# A minibinder against a Chitinophagaceae MORN repeat protein

The binder covered a surface made mostly of β-strands, with their adjoining loops, on a MORN repeat protein from Chitinophagaceae. The target sequence may represent one domain of that protein. All structures and binding effects described here were computed, not measured.

Target sequence: MKIKHAYAKLLFRLFIILAIPFAGHAQKTKTANQPVYGKYGCTASRFSGGQIEYTPKGSFVIKANGTYTYYGFKEPSNGKFTVDKDGNLLFTGGYFNGGKAEKIDRPNKFFLTAPGISEHRWTCGLVN

Starting binder, 71 residues: EIRLISMDEDKAKFEVPEDWELLEDGKVSKDEDGNYVYEIEYNGKPKTLRFRNEKGEEFVIRIGEPPEPEQ

Predicted starting complex, target first:
Amino acid sequence: MKIKHAYAKLLFRLFIILAIPFAGHAQKTKTANQPVYGKYGCTASRFSGGQIEYTPKGSFVIKANGTYTYYGFKEPSNGKFTVDKDGNLLFTGGYFNGGKAEKIDRPNKFFLTAPGISEHRWTCGLVN
Amino acid sequence: EIRLISMDEDKAKFEVPEDWELLEDGKVSKDEDGNYVYEIEYNGKPKTLRFRNEKGEEFVIRIGEPPEPEQ
Repeated sequence: MKIKHAYAKLLFRLFIILAIPFAGHAQKTKTANQPVYGKYGCTASRFSGGQIEYTPKGSFVIKANGTYTYYGFKEPSNGKFTVDKDGNLLFTGGYFNGGKAEKIDRPNKFFLTAPGISEHRWTCGLVN
Repeated sequence: EIRLISMDEDKAKFEVPEDWELLEDGKVSKDEDGNYVYEIEYNGKPKTLRFRNEKGEEFVIRIGEPPEPEQ
């Protein structure tokens, strides 16, 4: 009689089979309004001498737990954010307090405004 | 035609059409996706990156100095 511990071998086989379902064969999920979490590098731009100039303004990191950190001063500035139904980020606390990163029609990019930002807006894009 | 993909405190990354030519020497490389990567230098001067398209037209991007930290 073979009462088995054979499910261990089955798990190895299932593990290999599950490695490559083509994601393209899965239903295209409706675009989630959640951002890609990670590091976003920010610039201000201005027109100077008939040319565009991009000035680095540091970076911020957003995490799925609703926290962000801005790395543009001597010490990091921490706060929180929420994601609205259009995928925009609404910041509370920290350097961006009361600010908004508006999702634009380009992947992983935002126009960022906040009371502490002196430029009209920053453009922030996913790094890495 | 030239698009800024991202720029943090260390690097600027640009999408540039493949048939465009970088005219600048030096500190620009390509990543695995074929994008141009400039490592930002903090030497007191803005950096100018010059490109030429297939028609011989020149395009210029300037990278300004990051703001100094508050005292």

In the starting model, the binder's seventh strand and the following loop formed backbone hydrogen bonds with target I52 and Y54. Its first strand lay against target T43, Y54 and P56, and the acidic loop after that strand paired with target K39. Each variant was made from, and compared with, the best design so far, called the template. All mutations refer to the binder.

## The C-terminal residue

Q71E left predicted binding essentially unchanged, and the starting design remained the template. The terminal glutamine had only grazed target K74, and the glutamate found no stable partner despite its negative charge. Binder D8 also lost its packing against target V127, with no evident cost.

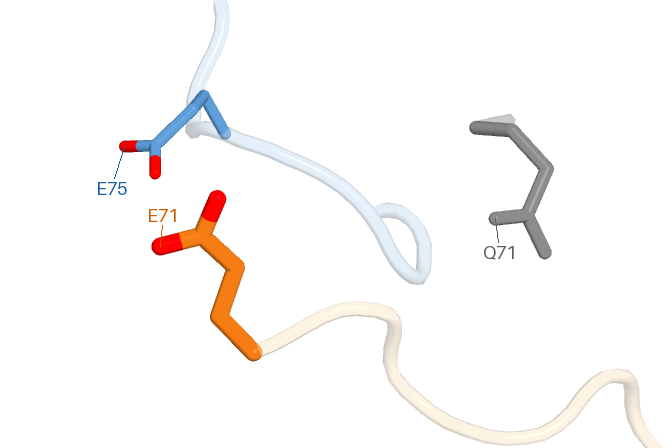
Q71E near target E75, with the old binder overlaid on the new pose, the old side chain in gray, the new one in orange and target residues in blue. In every panel, a dashed line is a polar contact in that particular model; the description keeps to bonds found in a majority of the models.

## The first strand and its adjoining loop

I5F+M7F+I40K sharply decreased predicted affinity. In the template, M7 had packed against target T43, Y54 and P56 and made a backbone hydrogen bond to target C42. Binder I5 had only brushed target K109 and G125, and binder I40 had been similarly peripheral to target P56. The variant could not be placed reliably. The added rings may have crowded the first strand, but no single mutation could be blamed.

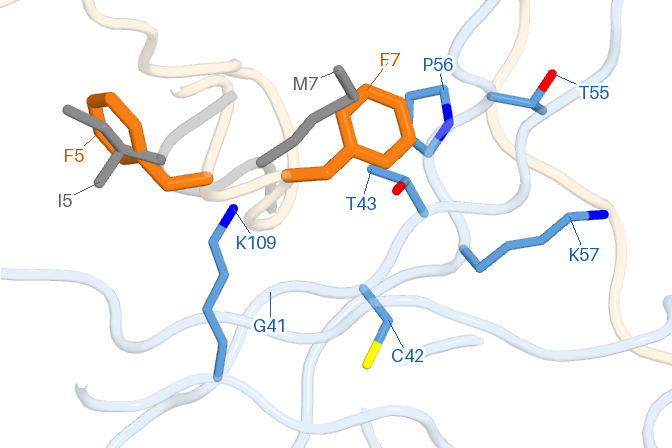
M7F and I5F overlaid on the template's pose, near target C42, T43, P56 and K109.

With E9Y, the binder was predicted to bind worse. The glutamate had formed a salt bridge with target K39 and a hydrogen bond to target S59. The variant's pose was uncertain, so the tyrosine's contacts could not be read; one possibility is that a rigid ring fitted this polar loop site poorly.

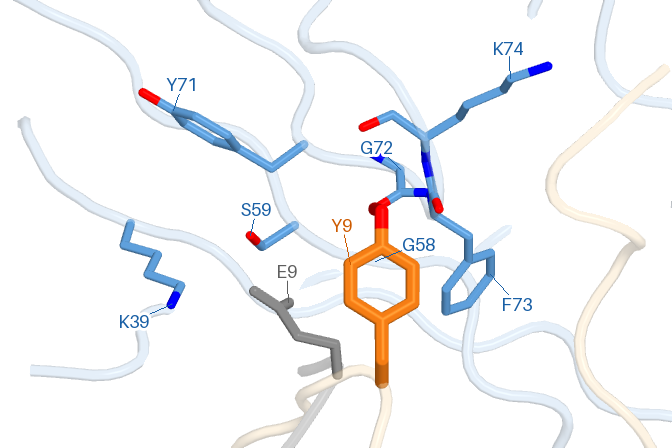
E9Y near target K39, G58, S59 and F73.

Predicted binding was also reduced by R3Y+L4F+E65R. Binder R3 had sat near the like charge of target R106, and binder E65 had made marginal contact with target T55. Binder L4 had packed on target Y54 while its backbone hydrogen-bonded to target K109. No dependable pose emerged, and any benefit of removing the charge repulsion could not be separated from the other changes.

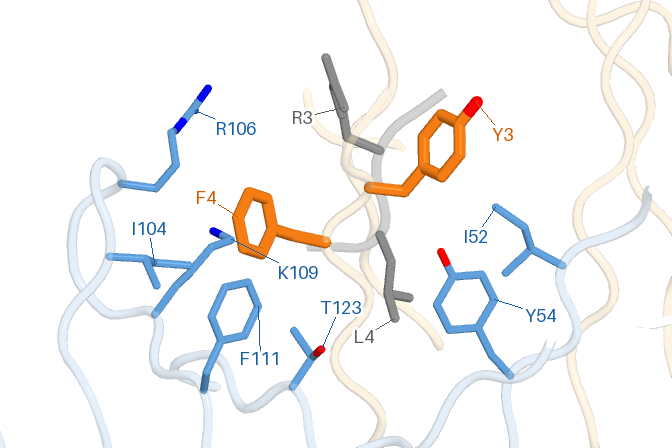
L4F and R3Y near target Y54, R106, K109 and F111.

M7Y made the design far less likely to bind, by the model. The methionine's contacts with target C42, T43, Y54 and P56 gave way to an unresolved binding mode. Together with the variant containing M7F, this suggested that the space between these residues was too confined for an aromatic ring.

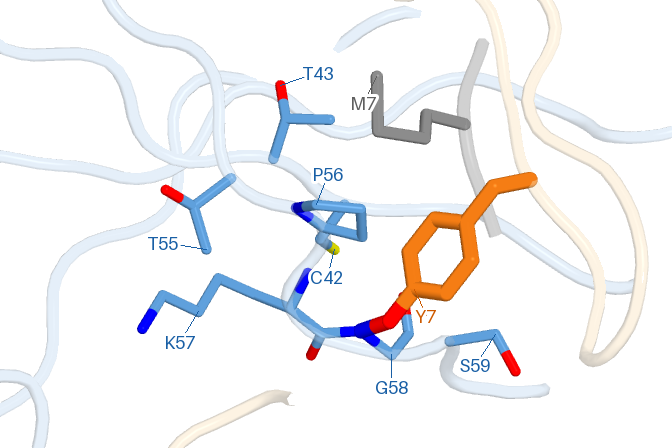
M7Y near target C42, T43, P56 and K57.

For L4I, predicted affinity fell steeply. The leucine had rested on target Y54 and made a backbone hydrogen bond to target K109, whereas the isoleucine variant had no trustworthy pose. The two side chains have the same size and similar hydrophobicity, so the loss probably reflected shape: isoleucine branches closer to the backbone.

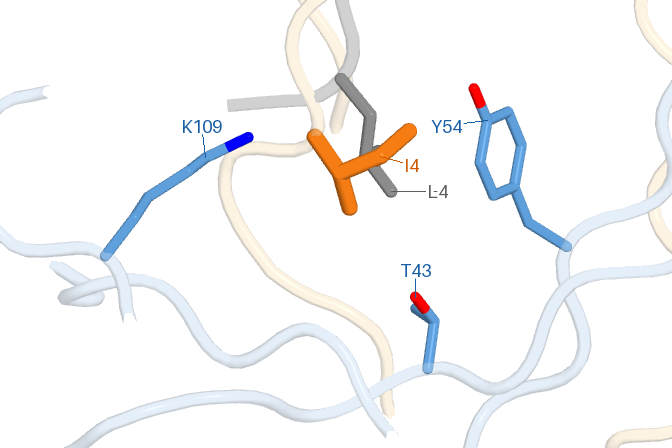
L4I overlaid on the template's pose, near target T43, Y54 and K109.

## The end of the seventh strand

G64K increased predicted affinity and became the template. The glycine had offered only a backbone hydrogen bond to target Y54. Lysine kept that bond and added packing against target E53, Y54 and T55. Its long chain probably covered surface that glycine had left bare, and its charge suited the neighborhood of the glutamate, although no salt bridge was seen. Elsewhere, binder S6, Y42 and I61 gained contacts with target G125, P56 and I52, respectively.

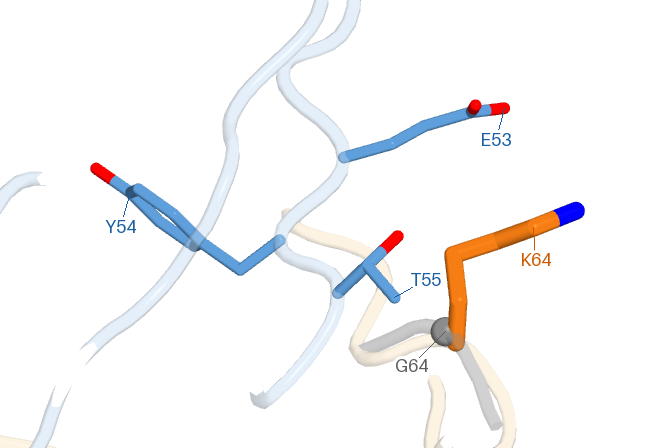
G64K beside target E53, Y54 and T55.

## The acidic loop

D8W was predicted to bind much worse. The aspartate had formed a salt bridge with target K39 and packed on target V127. Tryptophan touched both residues but could not supply the charge pair, and a new contact between binder L4 and target T43 did not compensate. A small acid appeared to suit this lysine better than a large hydrophobic ring.

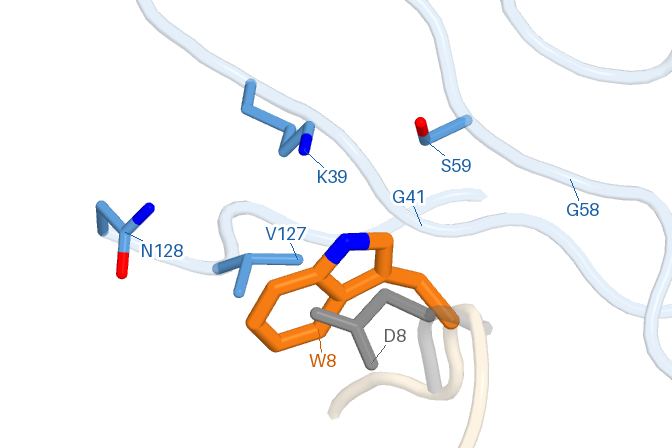
D8W near target K39, S59, V127 and N128.

## Packing around target Y54

Predicted binding was reduced with I61V. Valine still reached target I52 and Y54, as isoleucine had, but several distant interactions disappeared: binder S6 with target G125, the salt bridge from binder D8 to target K39, and the hydrogen bond from binder E9 to target S59. Removing a methylene group may have altered how the whole binder was seated.

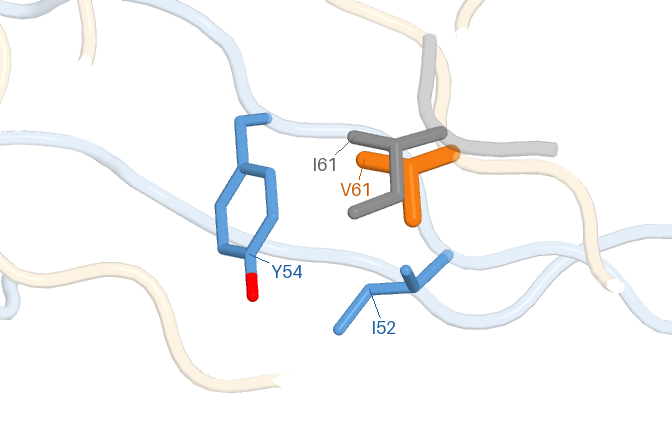
I61V against target I52 and Y54.

M7I improved predicted binding and was carried forward with G64K. Isoleucine retained the methionine's packing on target T43, Y54 and P56 and restored the backbone hydrogen bond to target C42, which the template had lacked. A compact, β-branched residue favors strand geometry and may have fitted where the aromatic rings had not. The gain came even though binder K64 stopped packing on target Y54 and T55.

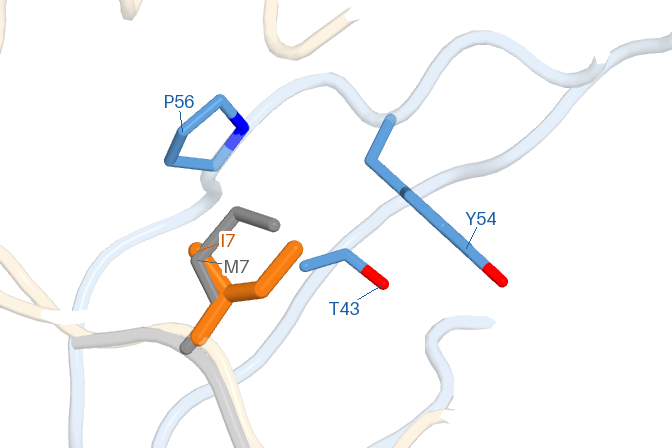
M7I against target T43, Y54 and P56.

F14L, in the second strand, caused a large decrease in predicted affinity. The phenylalanine had packed against target Y54, whereas leucine made no lasting contact with the target. Binder S6 also lost target G125 and binder I7 lost target Y54, while binder L4 gained target T43. The shorter side chain was probably unable to replace the ring in the hydrophobic cluster around the tyrosine.

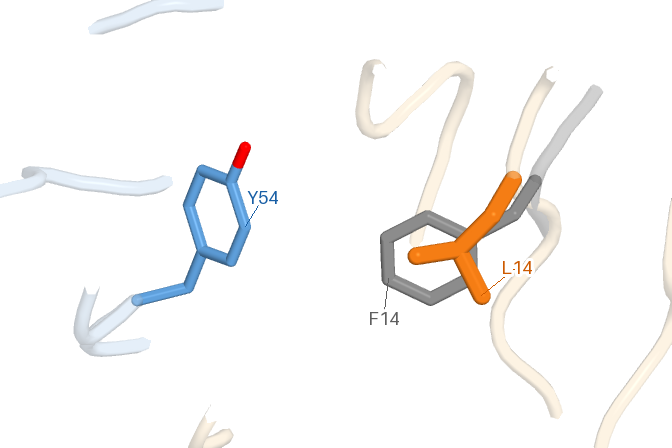
F14L beside target Y54.

## Side chains along the first and seventh strands

With I5Y, the model made binding far less likely. The isoleucine had only skimmed target K109, G125 and L126, while tyrosine packed against K109. Binder L4 gained target T43, but binder R3 lost its packing on target R106 and binder I7 lost target Y54. The ring may have gained its local contact by displacing the rest of the strand.

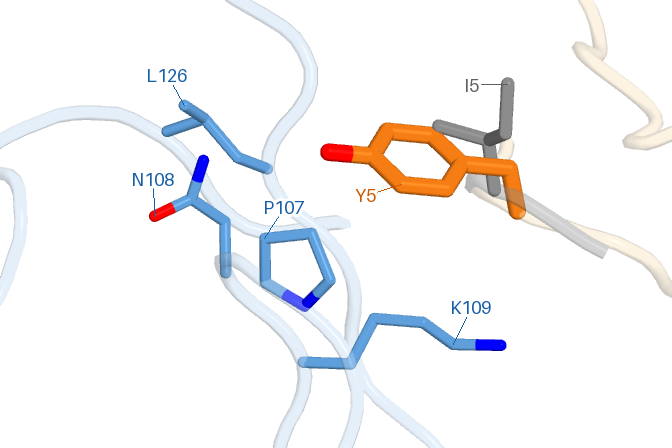
I5Y near target N108, K109 and L126.

The I61L variant was predicted to bind worse. Isoleucine had touched both target I52 and Y54, and leucine reached only Y54. Taken with the valine result, this suggested that the site favored both the length and the β-branching of isoleucine.

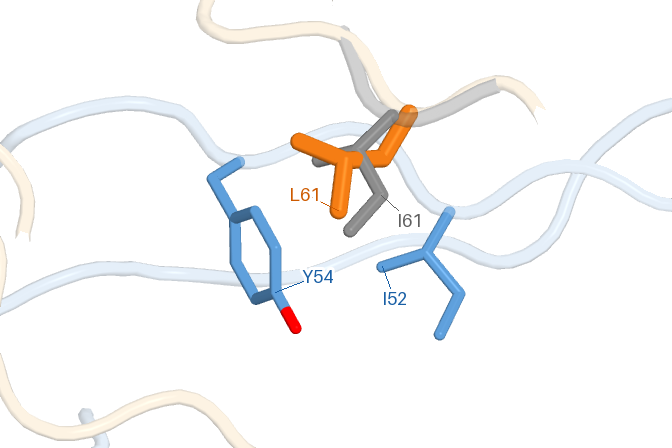
I61L beside target I52 and Y54.

## The loop facing target K39

E9R produced no appreciable change in predicted binding and was not adopted. The glutamate's salt bridge with target K39 and hydrogen bond to target S59 were replaced by arginine packing on target G58. Because even a charge reversal was tolerated, the earlier E9Y result was more plausibly due to the ring than to loss of the acid.

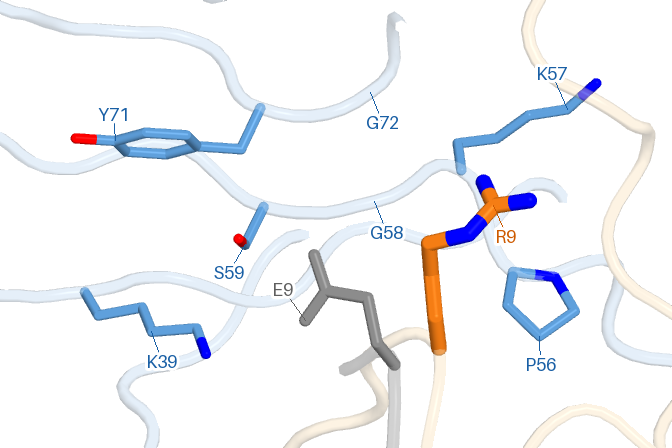
E9R near target K39, G58 and S59.

## The central strand contacts

F14Y+V60I+R62I greatly reduced predicted binding. In the template, binder F14 had packed on target Y54 and binder V60 on target Q51. Binder R62 had hydrogen-bonded to target Q51, packed on target E53 and paired through its backbone with target I52 and Y54. The variant gave no credible pose. A hydroxyl added to the hydrophobic cluster, or the loss of a polar side chain over Q51 and E53, could have been responsible, but neither was tested alone.

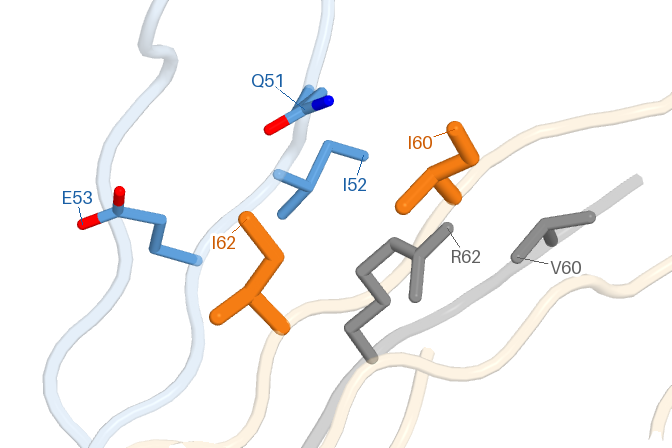
R62I and V60I near target Q51, I52 and E53.

Predicted affinity decreased with I5A. Of the isoleucine's faint contacts with target K109, G125 and L126, alanine kept only that with K109. Binder I7 gained target G41 and lost target Y54. Since larger and smaller replacements had both fared worse, I5 may have mattered for holding the strand in shape, a role its sparse target contacts did not reveal.

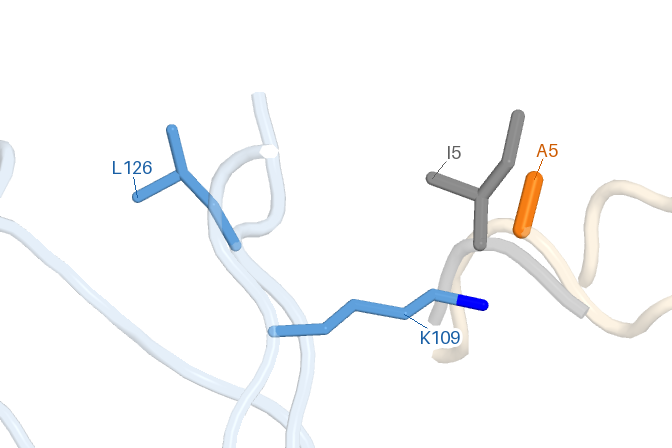
I5A near target K109 and L126.

## The C-terminal loop

P67E was predicted to bind better and joined G64K and M7I in the template. Proline had been in only loose contact with target T55, P56 and K57. Glutamate packed on T55 and K57, formed a salt bridge with K57 and made a backbone hydrogen bond to P56. Unlike proline, it has a backbone NH to donate, which may have helped extend the pairing.

Further along the tail, binder E68 gained packing on target F73, and binder P69 on target Y70 and Y95. These additions apparently outweighed the nearby negative charge of target E119 and the loss of the contact between binder Y42 and target P56.

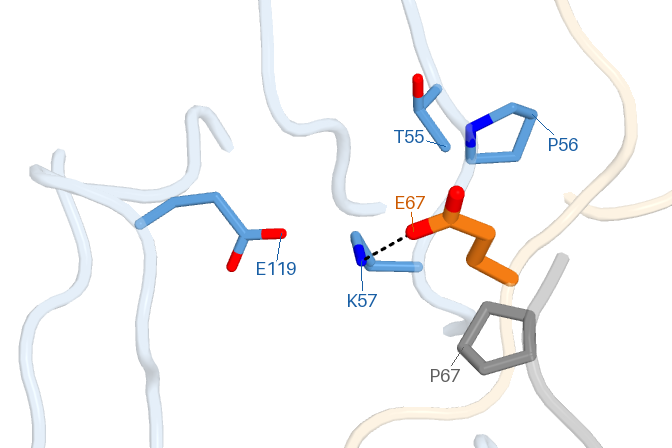
P67E near target T55, P56, K57 and E119.

## Contacts along target Q51 to P56

E21T+Y42F+V60I increased predicted affinity, and all three mutations were carried forward. Position 21, in the third strand, had no persistent target contact before or after. Binder F42 packed on target P56, which the tyrosine had only grazed, consistent with a nonpolar ring suiting the proline surface. Binder I60 kept the valine's contact with target Q51 and added a backbone hydrogen bond to target I52. Binder F59 also gained target I52, while binder I7 lost target Y54. The individual contributions were not resolved, but V60I was evidently tolerated in this combination.

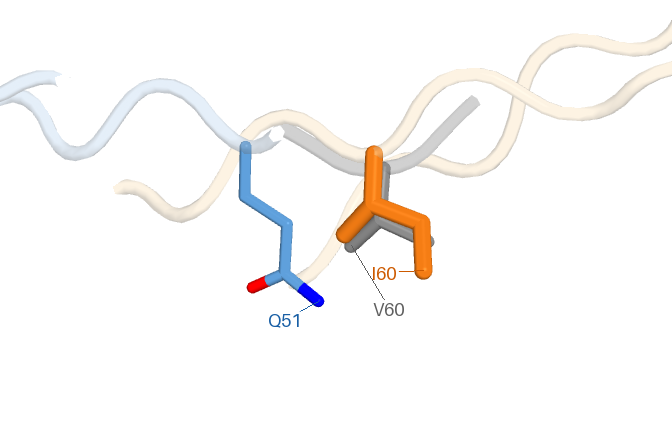
V60I beside target Q51.

R62H left predicted affinity about the same, and the template was retained. Histidine preserved the backbone hydrogen bonds to target I52 and Y54 and the packing on target E53. It lost the arginine's salt bridge with E53 but packed against and hydrogen-bonded to target Q51. One polar interaction appeared to substitute for another.

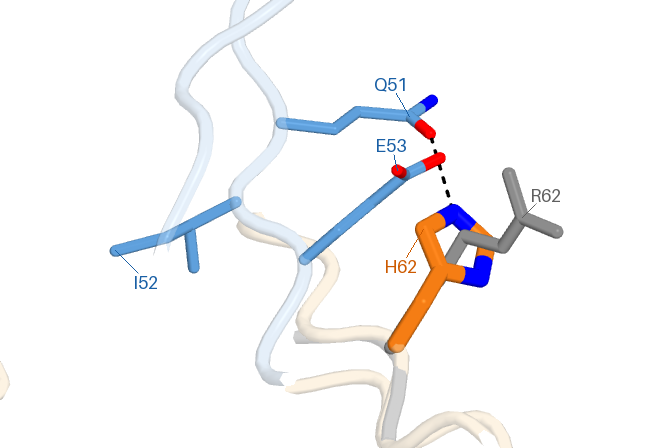
R62H beside target Q51, I52 and E53.

## The resulting complex

The best design carried M7I+E21T+Y42F+V60I+G64K+P67E. It was predicted to bind far better than the starting design, and its interface was modelled with confidence.

Final binder: EIRLISIDEDKAKFEVPEDWTLLEDGKVSKDEDGNYVYEIEFNGKPKTLRFRNEKGEEFIIRIKEPEEPEQ

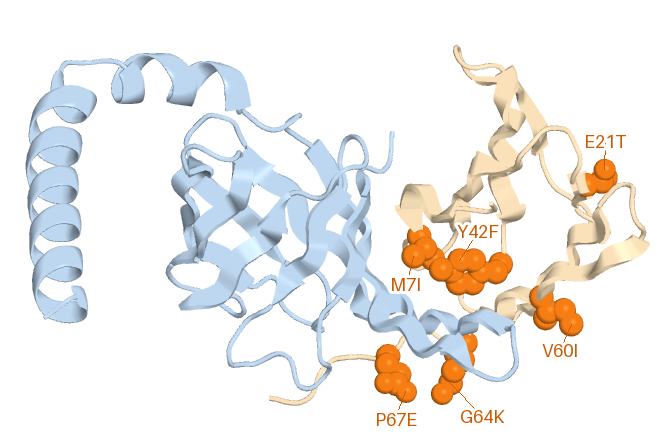
The final complex, with the target in pale blue, the binder in pale orange and side chains that differ from the start as orange spheres.

## What the predictions favor on this target

The predictions favor backbone pairing along target I52, Y54 and P56, supplied by binder positions 60, 62, 64 and 67, with closely fitted hydrophobic side chains alongside. Target Y54 was best covered by binder L4, F14 and I61, and target P56 by the compact I7, supported by F42, I63 and P66. Isoleucine was also preferred at binder position 5, despite its slight contact with the target.

Around that core, the models favor a small acid at binder position 8 for target K39, a lysine at 64 lying over target E53, and a glutamate at 67 for target K57. The tail then laid binder P69 against target Y70, F73, Y95 and W122. There was more latitude at binder position 9 (glutamate or arginine), 62 (arginine or histidine) and 71 (glutamine or glutamate).

The predictions argue against large aromatic rings at binder positions 5, 7, 8 and 9, and against smaller side chains at 5, 14 and 61. They also disfavor exchanging leucine and isoleucine at 4 or 61, where side-chain shape appeared to matter beyond hydrophobicity alone.